# Designing a minibinder for a DUF234 protein

The target is a DUF234 domain-containing protein from Holdemanella, possibly just one domain of it. The site is mostly helical, with a few loop residues.

Target sequence: CSSLLKSLIELNIVEKIYPVTEKESSRKTIYEIKDTMFLFWYKFVRPNYSNIQMGLGHIMYGQYVKPKISDYMGYVFEKMCTEYIYQEQVFLTLPFVPEKIGKWWGNDPTRKEEAEIDIVAINSDSCLLCECKWRNKELDSRVLTVLNSRKDIFKYKNKSLMAFSKSGFTEDAIEYAKNNDIRLVSFEMM

Starting binder, 63 residues: DFAELLFDFAPNSEDFFRLEDLIEELDDDDDDDDRDELRRRIRRILRRNNERMRQLLRQYAND

This is the structural model for those sequences.
């Protein structure tokens, strides 16, 4: 019921989200479990609880958790990247003071496709677009090229780019980032 | 595998069933003081569990 949902939002367990650049509308508004341990429990543990109690946890992990865990870890990493941006020593180094931060999704008219940007921070005249990759391989320049191209979606006067990677960056990504003013953050630095 | 380790540590199942009960109680309770106490208990459990996850993630990312 709606009162339970309101309680979950009040506790920061659930969040009502819509693209950070837009105002709330029923068409794009969704509810998302914000608390990562709560999400893990309800996605993986609770549906398998009887089998875990019977000692079959290793089977449940292999069949139901392992194939889906990369999406979950990507979600956790996005949250950690947002937390990193809001650490005081990092926040003070940003090229502007963000008024809103969140996920963005919508159409990319230049590329004629739907697009998603993991983290977008904005104020009245500036945006920061961030890509977050939780993978065992280094982030390469092709990922950064796509991120850079997403600037065309937005009309802000000042546009900045940042990329986060679990496993670091290839040499070509480092060179591309230097030439295109993209801030690179590895998980190790965080 | 970090994901397997998280699966083994994350379900402190008593905490999550207790959390479900506390949230249900909060939803039903009209007394402002009782609601404030329930919120504090719920937030404490959530904070503890999230700190544990962050610690595990950082530990295994260095491996």
């Amino acid at each position: 019921c709606s009162s339970l949902l309101k309680s979950l939002i009040e506790l920061n367990i659930v969040e009502k989200i819509y693209p950070v650049t837009e105002k709330e509308s029923s068409r794009k508004t969704i509810y998302e479990i914000k608390d990562t341990m709560f999400l893990f429990w309800y996605k993986f543990v609770r549906p398998n609880y009887s089998n875990i109690q019977m000692g079959l946890g290793h089977i449940m992990y292999g069949q139901y958790v392992k194939p889906k865990i990369s999406d979950y870890m990507g979600y956790v990493f996005e949250k950690m990247c947002t937390e990193y941006i809001y650490q005081e020593q990092v926040f003070l180094t940003l090229p502007f003071v963000p008024e809103k931060i969140g996920k963005w999704w919508g159409n990319d008219p230049t590329r004629k496709e739907e697009a998603e940007i993991d983290i977008v921070a904005i104020n009245s005249d500036s945006c920061l677009l961030c890509e977050c990759k939780w993978r065992n391989k280094e982030l390469d320049s092709r990922v950064l090229t796509v991120l850079n191209s997403r600037k065309d979606i937005f009309k802000y006067k000042n546009k900045s780019l940042m990329a986060f990677s679990k496993s670091g960056f290839t040499e070509d990504a480092i060179e591309y980032a230097k030439n295109n003013d993209i801030r690179l953050v590895s998980f190790e630095m965080m | 595998d970090f994901a397997e380790l998280l699966f083994d540590f994350a379900p402190n199942s008593e905490d999550f069933f207790r959390l479900e009960d506390l949230i249900e109680e909060l939803d039903d309770d009209d007394d402002d003081d009782d609601r404030d106490e329930l919120r504090r208990r719920i937030r404490r459990i959530l904070r503890r569990n999230n700190e544990r996850m962050r610690q595990l993630l950082r530990q295994y990312a260095n491996d």

Nothing here was tested in the lab: all structures and effects on binding are computed. Each step mutates the running best and is compared with it.

## Step 1

Q: Asn50 sits in binder helix 3, its contacts unknown because the starting design cannot be placed reliably. What is Asn50Leu likely to do to binding?

A: Likely diminish it. The placement stays uncertain, so no contact explains the result.

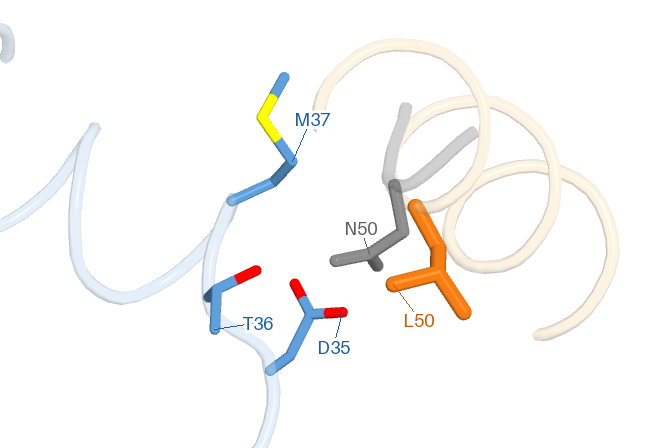
Asn50Leu near target Asp35, Thr36 and Met37, with the old side chain gray, the new one orange and target residues blue. Dashes in these pictures mark polar contacts in a single prediction; a bond that most other predictions lack is treated as absent in the text.

## Step 2

Q: Arg39, also in helix 3, likewise has no known contacts. Does Arg39Lys favour or disfavour binding?

A: It is predicted to favour binding and joins the running best. The binder now settles, with Lys39 against target Leu11 and salt-bridged to Glu10. Both side chains are positive, so shape may matter more than charge.

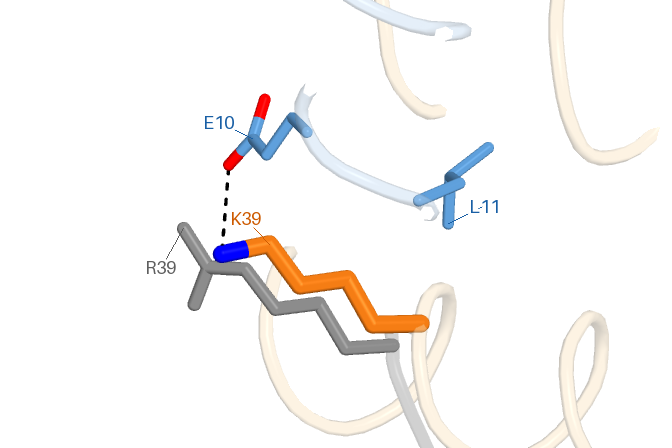
Arg39Lys with target Glu10 and Leu11.

## Step 3

Q: Phe16 in helix 2 touches target Met37 and Trp41. In helix 3, Arg54 meets target Met80 and salt-bridges Glu83, while Ala61 meets Phe187. Is binding lower or higher after Phe16Met/Arg54Tyr/Ala61Val?

A: Lower, as predicted. Met16 trades target Met37 for Phe38, Val61 adds Trp134, and Tyr54 keeps only Met80. Binder Glu20 leaves target Trp41. The lost salt bridge may matter, but no mutation is isolated.

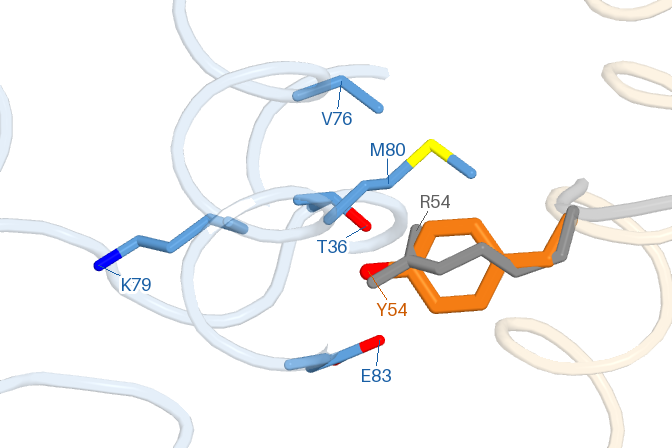
Arg54Tyr with target Thr36, Val76, Lys79, Met80 and Glu83.

## Step 4

Q: Phe17 in helix 2 rests against target Tyr49. Any binding benefit from Phe17Leu?

A: None; it is a predicted liability. Leu17 still reaches Tyr49, but binder Glu20 loses target Trp41, so the cost may be indirect.

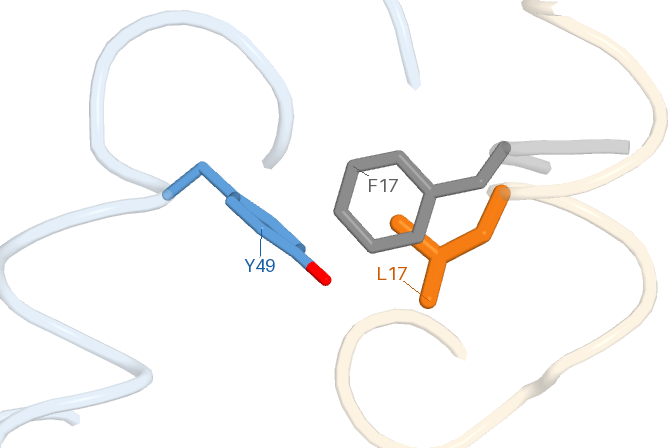
Phe17Leu with target Tyr49.

## Step 5

Q: Leu26 in helix 2 contacts target Leu11. Does Leu26Tyr disrupt association?

A: No, predicted association is promoted, and the mutation is kept. Tyr26 retains Leu11, adds Ser7 and hydrogen-bonds to Glu10. Binder Ile23 and Asp27 gain contacts, though Lys39 loses target Glu10. A ring with a hydroxyl seems to suit this partly polar patch.

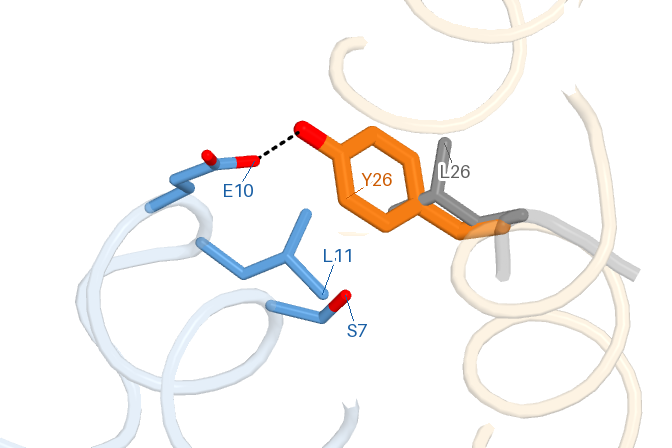
Leu26Tyr with target Ser7, Glu10 and Leu11.

## Step 6

Q: Asn12 in helix 1 has no lasting contact, Asn50 hydrogen-bonds to target Asp35 and Thr36, and Arg54 meets Met80 and Glu83. What is Asn12Val/Asn50Arg/Arg54Tyr likely to do to binding?

A: Likely diminish it. Val12 reaches target Met37, Arg50 takes over the Glu83 salt bridge, and Tyr54 touches Val76 and Met80 and hydrogen-bonds to Glu83. Losing Asn50's hydrogen bonds and binder Phe7's contacts with target Phe40, Phe44 and Val45 may outweigh these gains.

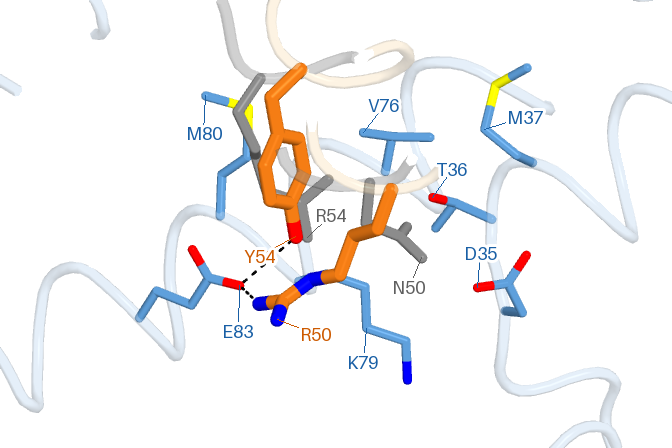
Arg54Tyr and Asn50Arg with target Asp35, Thr36, Met37, Met80 and Glu83.

## Step 7

Q: Arg43 in helix 3 only grazes target Glu10, Leu11 and Asn12. Does Arg43Gln favour or disfavour binding?

A: It is predicted to do neither and is not kept. Gln43 brushes Leu11 and Asn12, suggesting a marginal position where charge matters little.

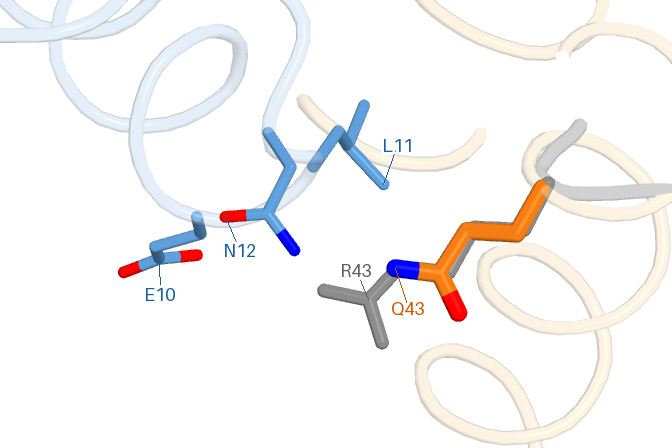
Arg43Gln with target Glu10, Leu11 and Asn12.

## Step 8

Q: Phe17 now touches both target Trp41 and Tyr49. Is binding lower or higher after Phe17Leu in this background?

A: Neither; predicted binding is essentially the same, and Phe17 stays. Leu17 holds only Tyr49, while binder Asp27 gains contact with target Ser3. Compared with step 4, the mutation's cost appears to depend on its surroundings.

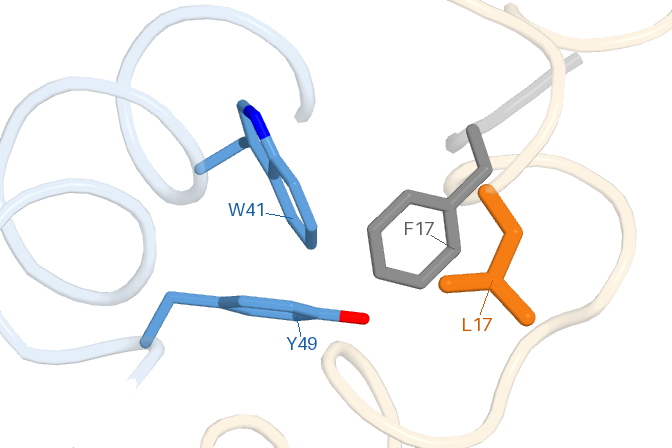
Phe17Leu with target Trp41 and Tyr49.

## Step 9

Q: Pro11 in helix 1 lies against target Val45 and Ile52. Asp27 in helix 2 touches target Leu4 and hydrogen-bonds to Ser3 and Ser7. Phe17 and Asn50 sit as before. Any binding benefit from Pro11Asp/Phe17Leu/Asp27Val/Asn50Arg?

A: None; the set is a predicted liability, and the binder shifts. Asp11 makes no stable contact, Leu17 keeps both aromatic partners, Val27 retains only target Leu4, and Arg50 salt-bridges Asp35. Putting a charge beside a hydrophobic patch at position 11 is one plausible cause.

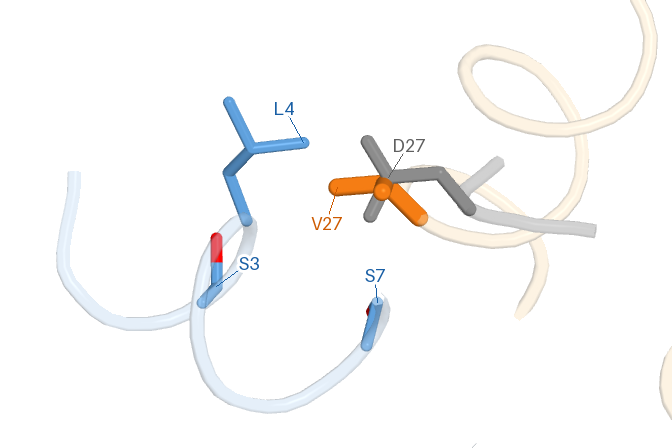
Asp27Val with target Ser3, Leu4 and Ser7.

## Step 10

Q: Along helix 2, Phe17 touches target Trp41 and Tyr49, Leu19 touches Phe38, and Tyr26 meets Ser7 and Leu11 and hydrogen-bonds to Glu10. Does Phe17Trp/Leu19Met/Tyr26Trp disrupt association?

A: Yes, predicted association is weakened. All keep their partners, but Trp26 lacks the hydrogen bond, and binder Ile23 and Asp27 lose contacts. The larger rings may fit less well, though the effects cannot be separated.

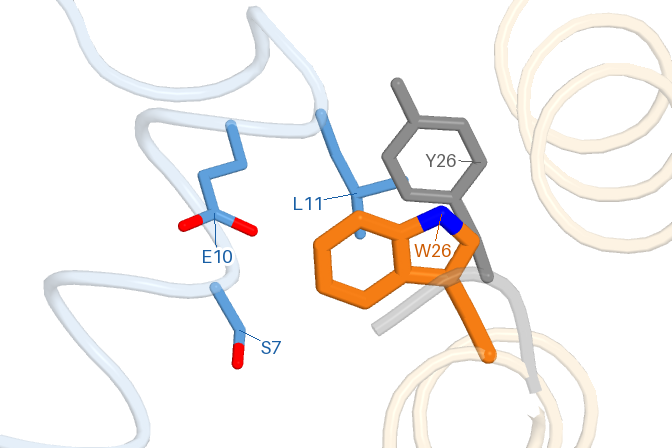
Tyr26Trp with target Ser7, Glu10 and Leu11.

## Step 11

Q: Phe7 in helix 1 sits among target Phe40, Phe44, Val45, Ile52, Gly57, Met60, Tyr61 and Val65. What is Phe7Ala likely to do to binding?

A: Likely diminish it. Ala7 has no lasting contact, and neighbouring binder residues change partners. A methyl group presumably cannot fill this hydrophobic pocket.

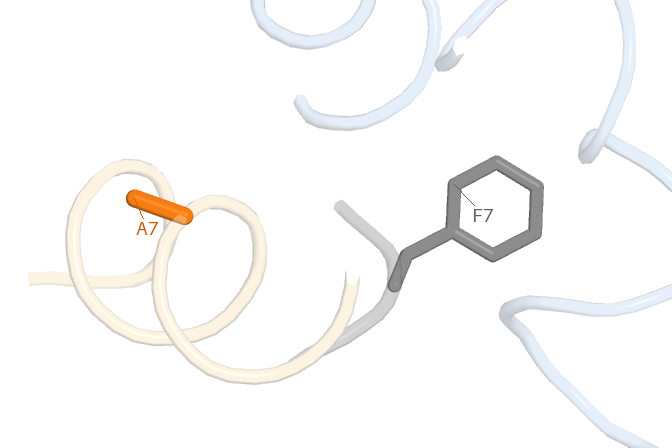
Phe7Ala, with the old binder laid onto the new pose and no target residue close enough to draw.

## Step 12

Q: Leu6 in helix 1 touches target Phe40. In helix 3, Ile42 touches target Leu11, Asn50 hydrogen-bonds to Asp35 and Thr36, and Arg58 skims Met80, Phe187 and Met190. Does Leu6Tyr/Ile42Leu/Asn50Thr/Arg58Tyr favour or disfavour binding?

A: It is predicted to disfavour binding. Tyr6 adds target Met37, Leu42 keeps Leu11, and Tyr58 settles against Met80 and Phe187. The shorter Thr50 loses the hydrogen bonds, which may contribute, as may contacts lost by binder Phe7, Leu19 and Asp27.

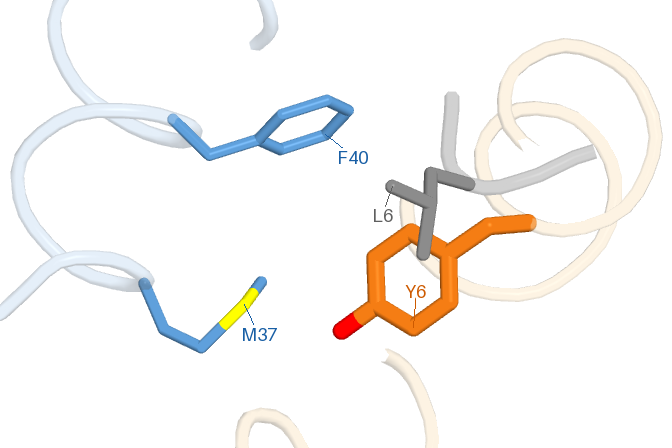
Leu6Tyr with target Met37 and Phe40.

## Step 13

Q: Asp27 touches target Leu4 and hydrogen-bonds to Ser3 and Ser7. Is binding lower or higher after Asp27Thr?

A: Neither; predicted binding is essentially the same, and Asp27 stays. Thr27 touches Ser3 and still hydrogen-bonds to Ser7, so the charge seems dispensable.

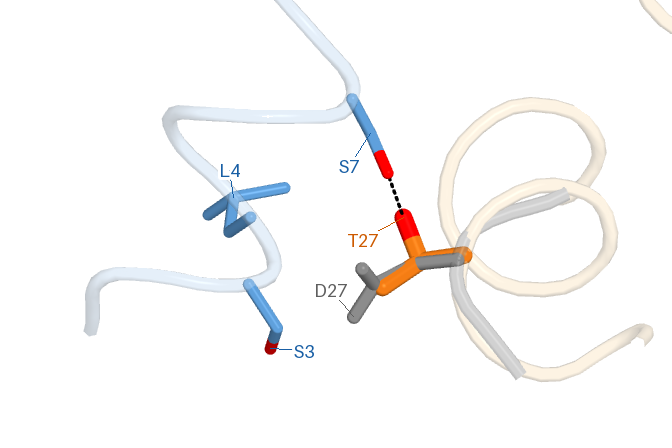
Asp27Thr with target Ser3, Leu4 and Ser7.

## Step 14

Q: Leu5 in helix 1 has no stable contact. Phe16 touches target Met37 and Trp41, Asp27 bonds to Ser3 and Ser7, and Leu57 in helix 3 touches Met73 and Met80. Any binding benefit from Leu5Glu/Phe16Met/Asp27Val/Leu57Ile?

A: Yes, a predicted benefit, and all are kept. Glu5 stays clear of the target, Met16 keeps both partners, and Val27 makes only glancing contact. Ile57 additionally reaches target Trp134 and Phe187. That wider hydrophobic contact may help, but its share is unknown.

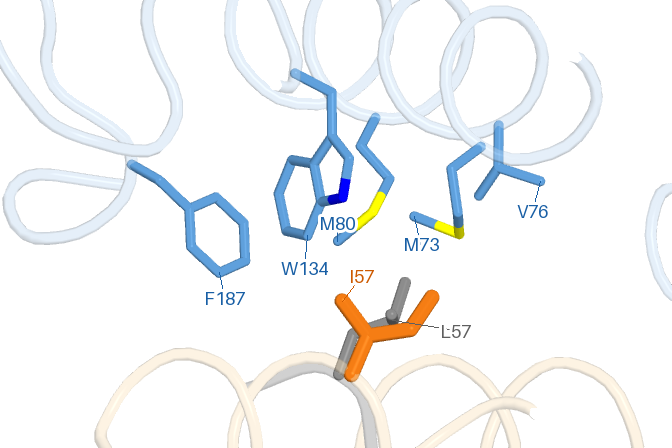
Leu57Ile with target Met73, Val76, Met80, Trp134 and Phe187.

## Step 15

Q: Phe2 in helix 1 touches target Met73. In helix 3, Arg43 grazes target Glu10, Leu11 and Asn12, and Asn62 has no lasting partner. Does Phe2Trp/Arg43Gln/Asn62Phe disrupt association?

A: No, predicted association is greatly promoted, and all are kept. Trp2 adds target Tyr72, Phe62 lies against Phe187 and Glu188, and Gln43 remains marginal. Since Arg43Gln alone was neutral earlier, the new rings probably supply the gain, in unknown proportions.

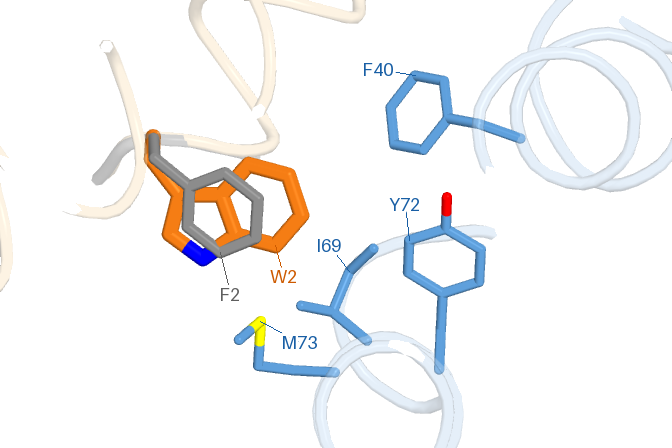
Phe2Trp with target Phe40, Ile69, Tyr72 and Met73.

## What this target wants

The overall best carries the mutations from steps 2, 5, 14 and 15. Its predicted binding far exceeds the start's, and its interface is modelled with confidence.

Final binder: DWAEELFDFAPNSEDMFRLEDLIEEYVDDDDDDDRDELKRRIQRILRRNNERMRQLIRQYAFD

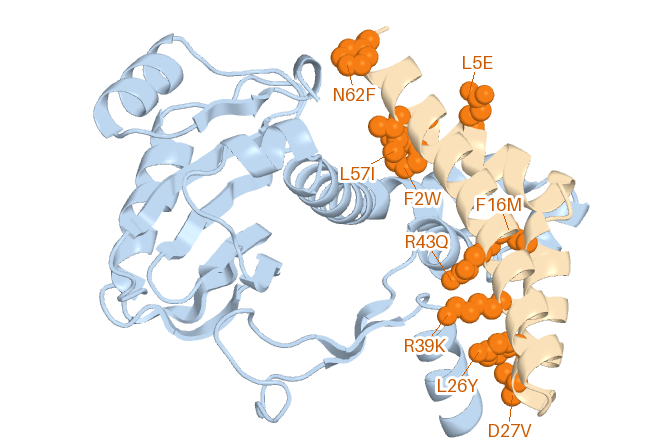
The final complex, target pale blue and binder pale orange, with side chains that differ from the start as orange spheres.

The predictions favour a large hydrophobic side chain, here phenylalanine, at binder position 7, in the pocket around target Phe44, Val45 and Tyr61. They favour Tyr26 and Lys39 beside target Glu10 and Leu11. With evidence only from grouped mutations, they also favour aromatics at the binder's ends, Trp2 by target Tyr72 and Phe62 by Phe187, and Ile57 by Trp134.

Binder Pro11, Met16 and Phe17 cover hydrophobic target surface, while Asn50 hydrogen-bonds to target Asp35 and Thr36 and Arg54 pairs with Glu83. Positions 27 and 43 appear tolerant.

The predictions argue against shrinking Phe7 or replacing Asn50. More tentatively, they disfavour aspartate at 11, tryptophan at 26 and tyrosine at 54, each seen only alongside other mutations.